# Designing a minibinder against TsaE

An isoleucine sits at the end of an exposed strand in TsaE, offering a partner both a greasy side chain to pack against and a backbone to hydrogen bond with. This tRNA threonylcarbamoyladenosine biosynthesis protein, from Sulfurivirga caldicuralii, is the target of a 69-residue minibinder.

Target sequence: MRCEDEAATRALAERLAHCLVEHRAFEKGTVLALYGDLGTGKTFFARALIQALLPDARVKSPTYTLFERYDTSYGPVYHWDLYRLCEPEELEYVGLRDLLQPPCLHIVEWPEKGAGVLPDADITVSGQVCGEQCRLFTVQIGMELV

Starting binder: GLEIRFGPAKVKNKELKKEYEKLAEKAEKEQKSMSKKEKEELLKEVENYIAKVVKAKEPNAGVMEIAIN

Modelled complex:
Amino acid sequence: MRCEDEAATRALAERLAHCLVEHRAFEKGTVLALYGDLGTGKTFFARALIQALLPDARVKSPTYTLFERYDTSYGPVYHWDLYRLCEPEELEYVGLRDLLQPPCLHIVEWPEKGAGVLPDADITVSGQVCGEQCRLFTVQIGMELV
Amino acid sequence: GLEIRFGPAKVKNKELKKEYEKLAEKAEKEQKSMSKKEKEELLKEVENYIAKVVKAKEPNAGVMEIAIN
């Protein structure tokens, strides 16, 4: 039986993806960074975003491949997992500069591993569990950093 | 339930700033009396705002906490 908080989390991600498309965010290139150290479902959130635009997509974290590309009618979506990134400069070797050319959406897990090369996120989503059936999402818009 | 809270922002675009302030005021003043359906509608308005400021590349367009329980 699916937990009610998972369904609500999926709905949030699905609506966000549809809103991004409706307002043509892909046309300027969008970087969405995902943070969370407590098993909050970063990959679950990324999957929900992608499946909103490609319902039949099989989405798993690309931990060993660095990224996976999904071709949608709105443009490519790139799902990144930088956990195993040794040096940020590796992103240049996989052609990040070319992949950042609009239209595009980049969904990035472990974005801090790419610091210095990965562009600043347009939107940051942090997830954490705040109780047995409680999830807290903090959404930060723009590059205002600590 | 669903609860939405708004943090600080320095939105440069006048229309988007007005929209952020309106959403923040609505959440702060009216949210406790909203039905579940009304809260879901508020969240949709927030998500639309997010998409607009993301497309506009606004550098400091808000911090929003969305609690789902």

That isoleucine is I141. The binder's second strand pairs with the target's backbone from R135 to I141, while its second helix lies along target residues L12 through K28. A short loop joins the two. Every structure and outcome here is computed, and none is measured.

1. Problem: Suppose L43A and K55G are introduced into the binder. What happens to its binding? Solution: Probably little change at all, so the starting design stays. Alanine gives up leucine's packing on target L12 and R15, and glycine trades lysine's packing and salt bridge to target E27 for a backbone hydrogen bond to K28. New packing by binder K44 and I68 may compensate.

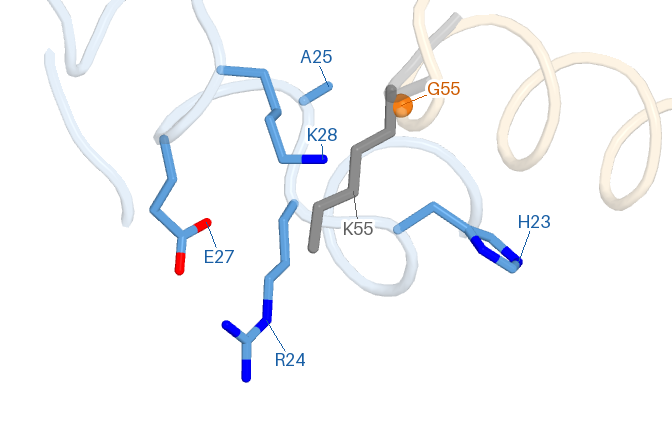
K55G near target H23, R24, A25, E27 and K28, with the old side chain gray, the new residue orange and the target blue. In every panel, a dashed line is a polar contact in that particular model; only those that persist from model to model count as bonds in the text.

2. Problem: What would you expect from E65I with I66Q? Solution: Expect weaker binding, likely. The pose shifts: binder I65 pairs with the backbone of target V139, position 66 loses its backbone bond to target F137, and binder A51 leaves target C19 and L20. The strand seems to slip out of register, though neither mutation can be blamed alone.

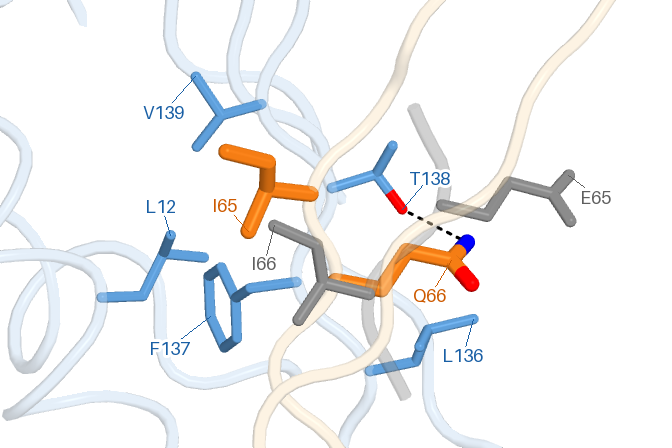
E65I and I66Q with target L12 and L136 through V139.

3. Problem: How does A51L look for binding? Solution: Very poor; predicted binding deteriorates sharply. The alanine nestles against target C19, L20 and H23, whereas the mutant cannot be placed reliably. The helices probably approach too closely here to admit leucine.

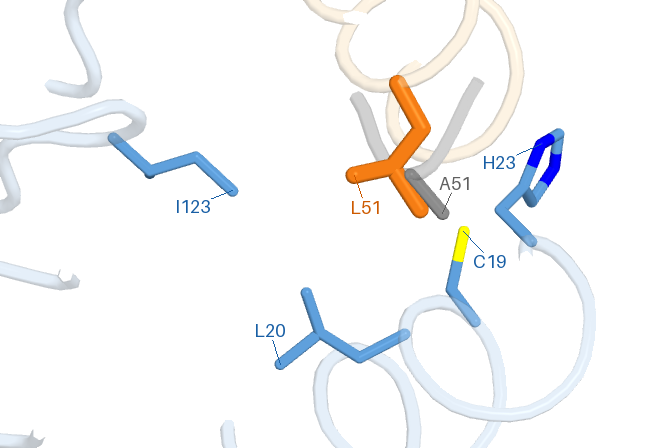
A51L with target C19, L20, H23 and I123.

4. Problem: Suppose the binder takes on K44E. What happens? Solution: Binding likely improves, and this mutant becomes the best design so far. Neither side chain keeps a steady hold on the target, so contacts do not explain the gain. A negative charge may simply suit the neighborhood of target R15 better.

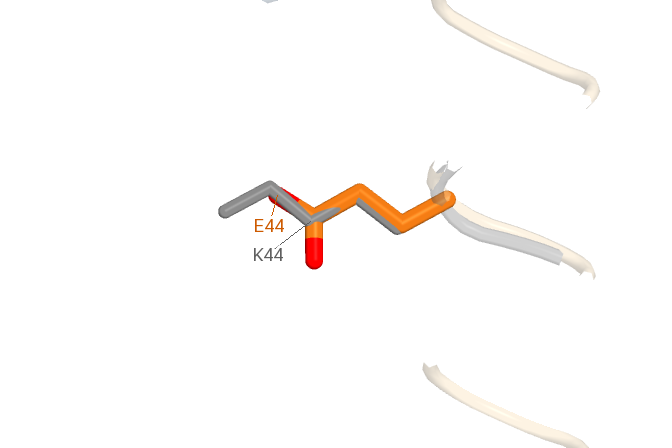
K44E, with no target residue close enough to draw.

5. Problem: With K44E carried forward, what would you expect from E58Y? Solution: Expect much weaker binding. This loop glutamate only grazes target I141 and G142, yet with tyrosine no convincing complex emerges. Such faint contacts leave the size of the loss unexplained.

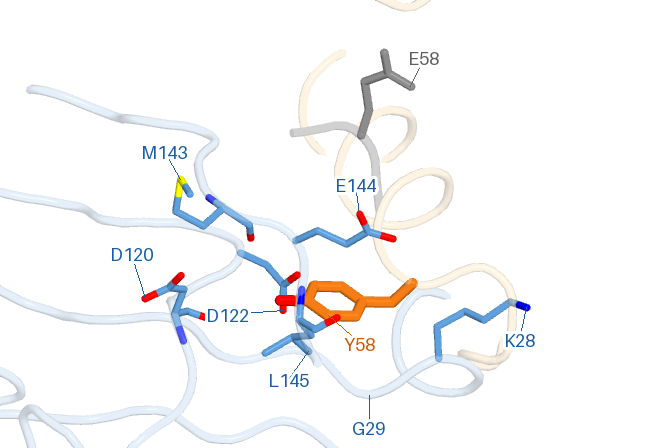
E58Y overlaid on the earlier pose, near target K28, G29, D120, D122 and M143.

6. Problem: How does P59R look? Solution: Unremarkable, with predicted binding about unchanged, and it is not kept. Proline merely brushes target G142, while arginine packs against it and forms a salt bridge with target D120. Binder N60 also gains a backbone bond to target I141. Losing proline's rigidity may cancel these additions.

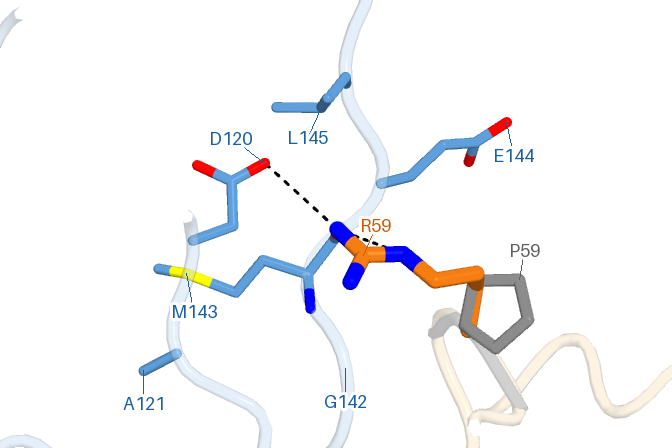
P59R with target D120, A121 and G142 through L145.

7. Problem: Suppose K57D is introduced. What happens to binding? Solution: It probably weakens a great deal. Lysine forms a salt bridge with target D122 and a hydrogen bond to the G29 backbone. Aspartate pairs with target K28 instead, but puts a negative charge beside D122. Repulsion plausibly unsettles the nearby helix, where binder V54 loses target L20 and binder K55 loses target E27.

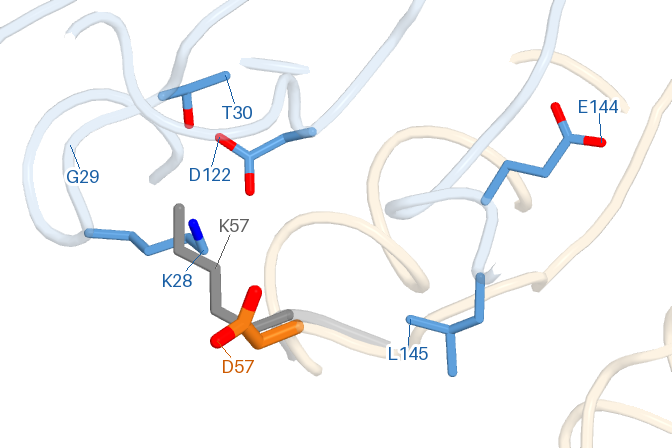
K57D with target K28, G29, T30, D122, E144 and L145.

8. Problem: What would you expect if V54N were applied? Solution: Far weaker binding, most likely. Valine rests among target L20, T30, D122 and I123, and the asparagine mutant finds no dependable position. Burying an amide in this largely nonpolar hollow probably strips away its water without supplying new hydrogen bonds.

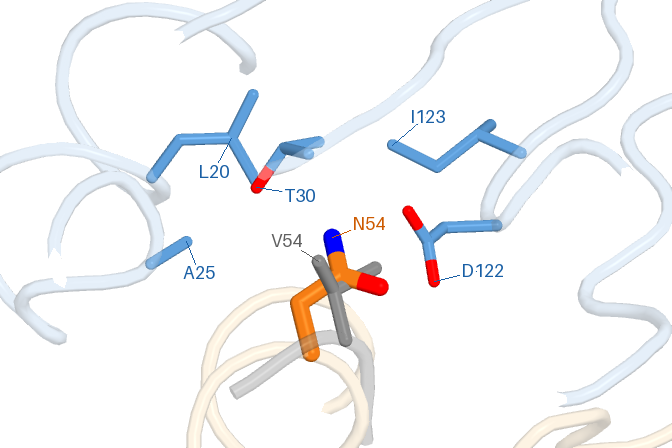
V54N overlaid on the earlier pose, with target L20, A25, T30, D122 and I123.

9. Problem: How does A61P look for binding? Solution: Poor, with a large predicted loss. Alanine both touches target I141 and hydrogen bonds to its backbone; with proline, the binder's placement becomes uncertain. Proline lacks an amide hydrogen and restricts the backbone, so it likely disrupts the strand pairing.

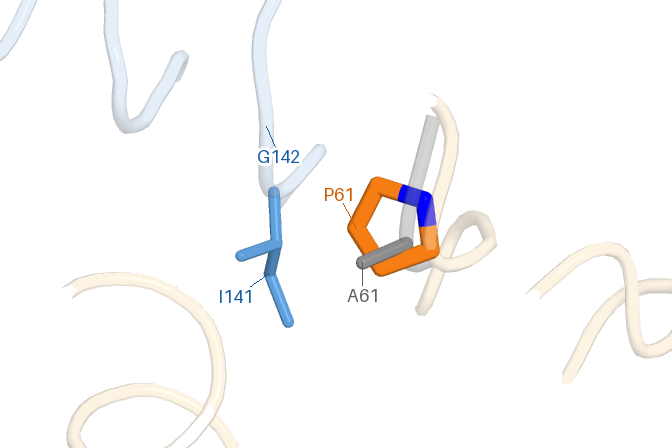
A61P beside target I141 and G142.

10. Problem: Suppose the mutation is A51Q. What follows? Solution: Binding probably falls steeply. Alanine's fit against target C19, L20 and H23 gives way to no clear binding mode. Polar glutamine fares like greasy leucine, which points to size as the trouble.

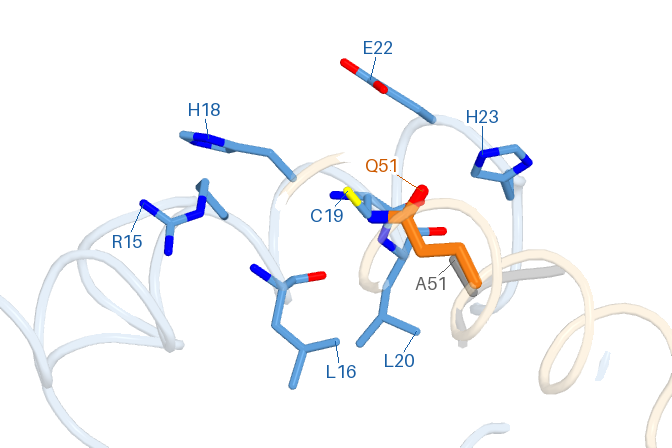
A51Q overlaid on the earlier pose, with target L16, C19, L20 and H23 among its neighbors.

11. Problem: What would you expect from K55L? Solution: Expect much weaker binding. Lysine lies across target R24, A25 and K28 and pairs with E27. Leucine keeps only K28, and binder E47 loses touch with target L12. The missing salt bridge is unlikely to be the whole story, since the first mutant tolerates glycine here, albeit in a different background. A branched, oily group may sit badly on this charged patch.

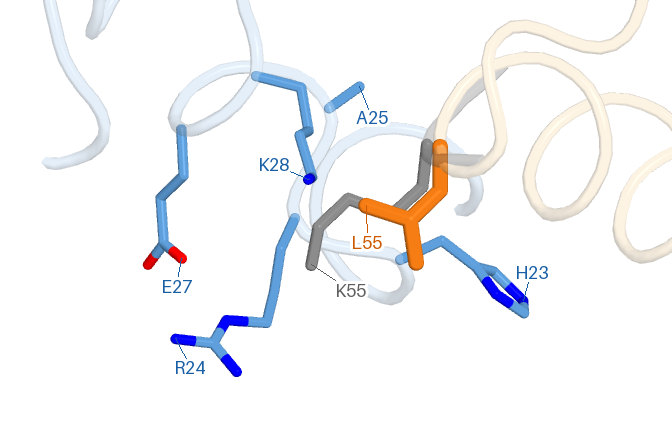
K55L with target H23, R24, A25, E27 and K28.

12. Problem: How does M64H look? Solution: Very poor; modelled binding drops far. Methionine bonds to the backbone of target V139 and leans on I141, while the histidine mutant has no well-defined fit. A polar ring may be unwelcome beside these hydrophobic residues.

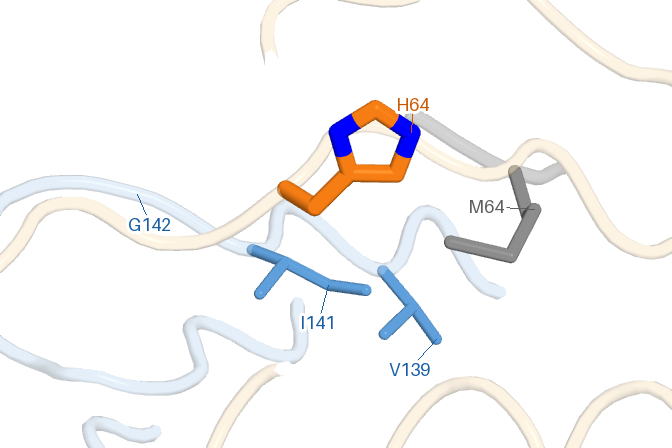
M64H overlaid on the earlier pose, with target V139, I141 and G142.

13. Problem: Suppose P59S and E65Q arrive together. What happens? Solution: Binding probably weakens severely, with no trustworthy arrangement on the target. The original residues only skim target G142 and L136 through T138, respectively, so contacts offer no explanation, and the two effects cannot be separated.

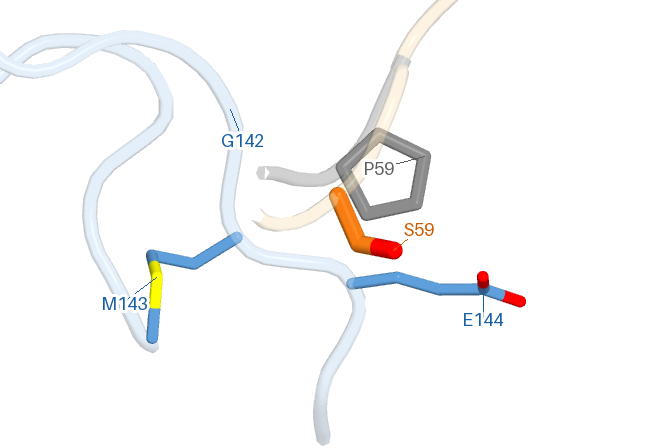
P59S near target G142, M143 and E144.

14. Problem: What would you expect from L43D with K55M? Solution: Much weaker binding, probably. The pair replaces the leucine covering target L12 and R15 and the lysine paired with target E27, and the mutant cannot be positioned with confidence. Charge beside L12, another oily group beside E27, or both could be responsible.

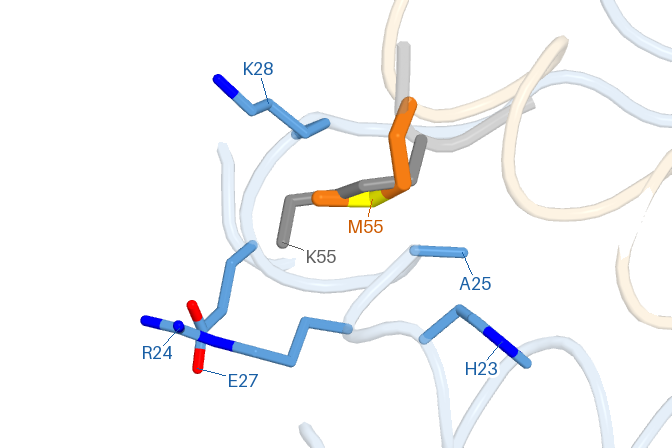
K55M with target H23, R24, A25, E27 and K28.

15. Problem: How do A24S and M64F look together? Solution: Promising: predicted binding improves, and both join K44E in the best design so far. Binder position 24, in the first helix, makes no lasting target contact either way. F64 keeps the backbone bond to target V139 but loses methionine's packing on I141, and binder Y49, I50 and V54 also shed some packing. The contacts do not explain the gain, and neither mutation can claim it alone.

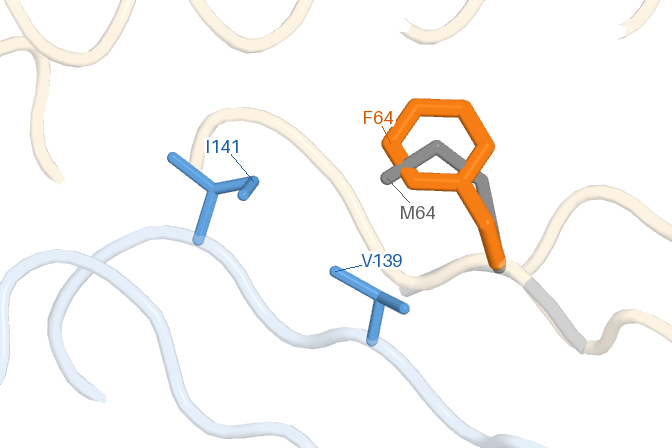
M64F beside target V139 and I141.

16. Problem: Suppose E47L is added to that design. What happens to binding? Solution: It likely improves, and the mutation is kept. Glutamate at this stage engages only target R15, through packing and a salt bridge, whereas leucine spreads across L12, R15, L16 and C19. Binder E40 and E44 now form salt bridges with target R15. The gain plausibly comes from covering a hydrophobic patch while neighbors satisfy the arginine's charge.

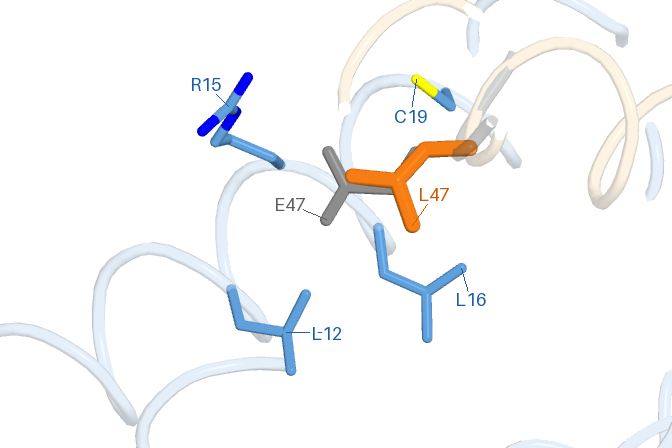
E47L with target L12, R15, L16 and C19.

The best design overall carries A24S, K44E, E47L and M64F, and is predicted to bind far better than the start, with a confidently modelled interface.

Final binder: GLEIRFGPAKVKNKELKKEYEKLSEKAEKEQKSMSKKEKEELLEEVLNYIAKVVKAKEPNAGVFEIAIN

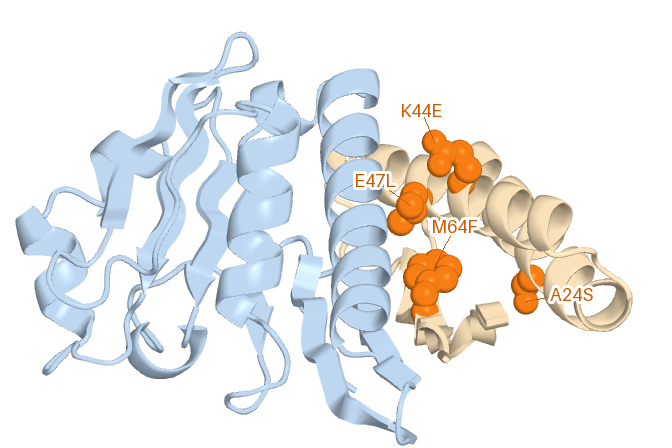
The final complex, with the target pale blue, the binder pale orange and side chains that differ from the start as orange spheres.

So what does TsaE want? Along the binder's helix, the predictions favor a nonpolar face of carefully sized residues: leucine at 47 over target L12, L16 and C19, a small alanine at 51, and valine at 54 against target L20 and I123. Around that face they favor complementary charges, with binder E40 and E44 meeting target R15, and lysines at 55 and 57 meeting target E27 and D122.

They also favor a strand kept in register, with binder positions 61, 62, 64, 66 and 68 pairing along the target's backbone from I141 to R135, and phenylalanine or methionine rather than histidine at 64. They argue against bulk at binder position 51, a polar residue at 54, leucine at 55, negative charge at 57, tyrosine at 58 and proline at 61.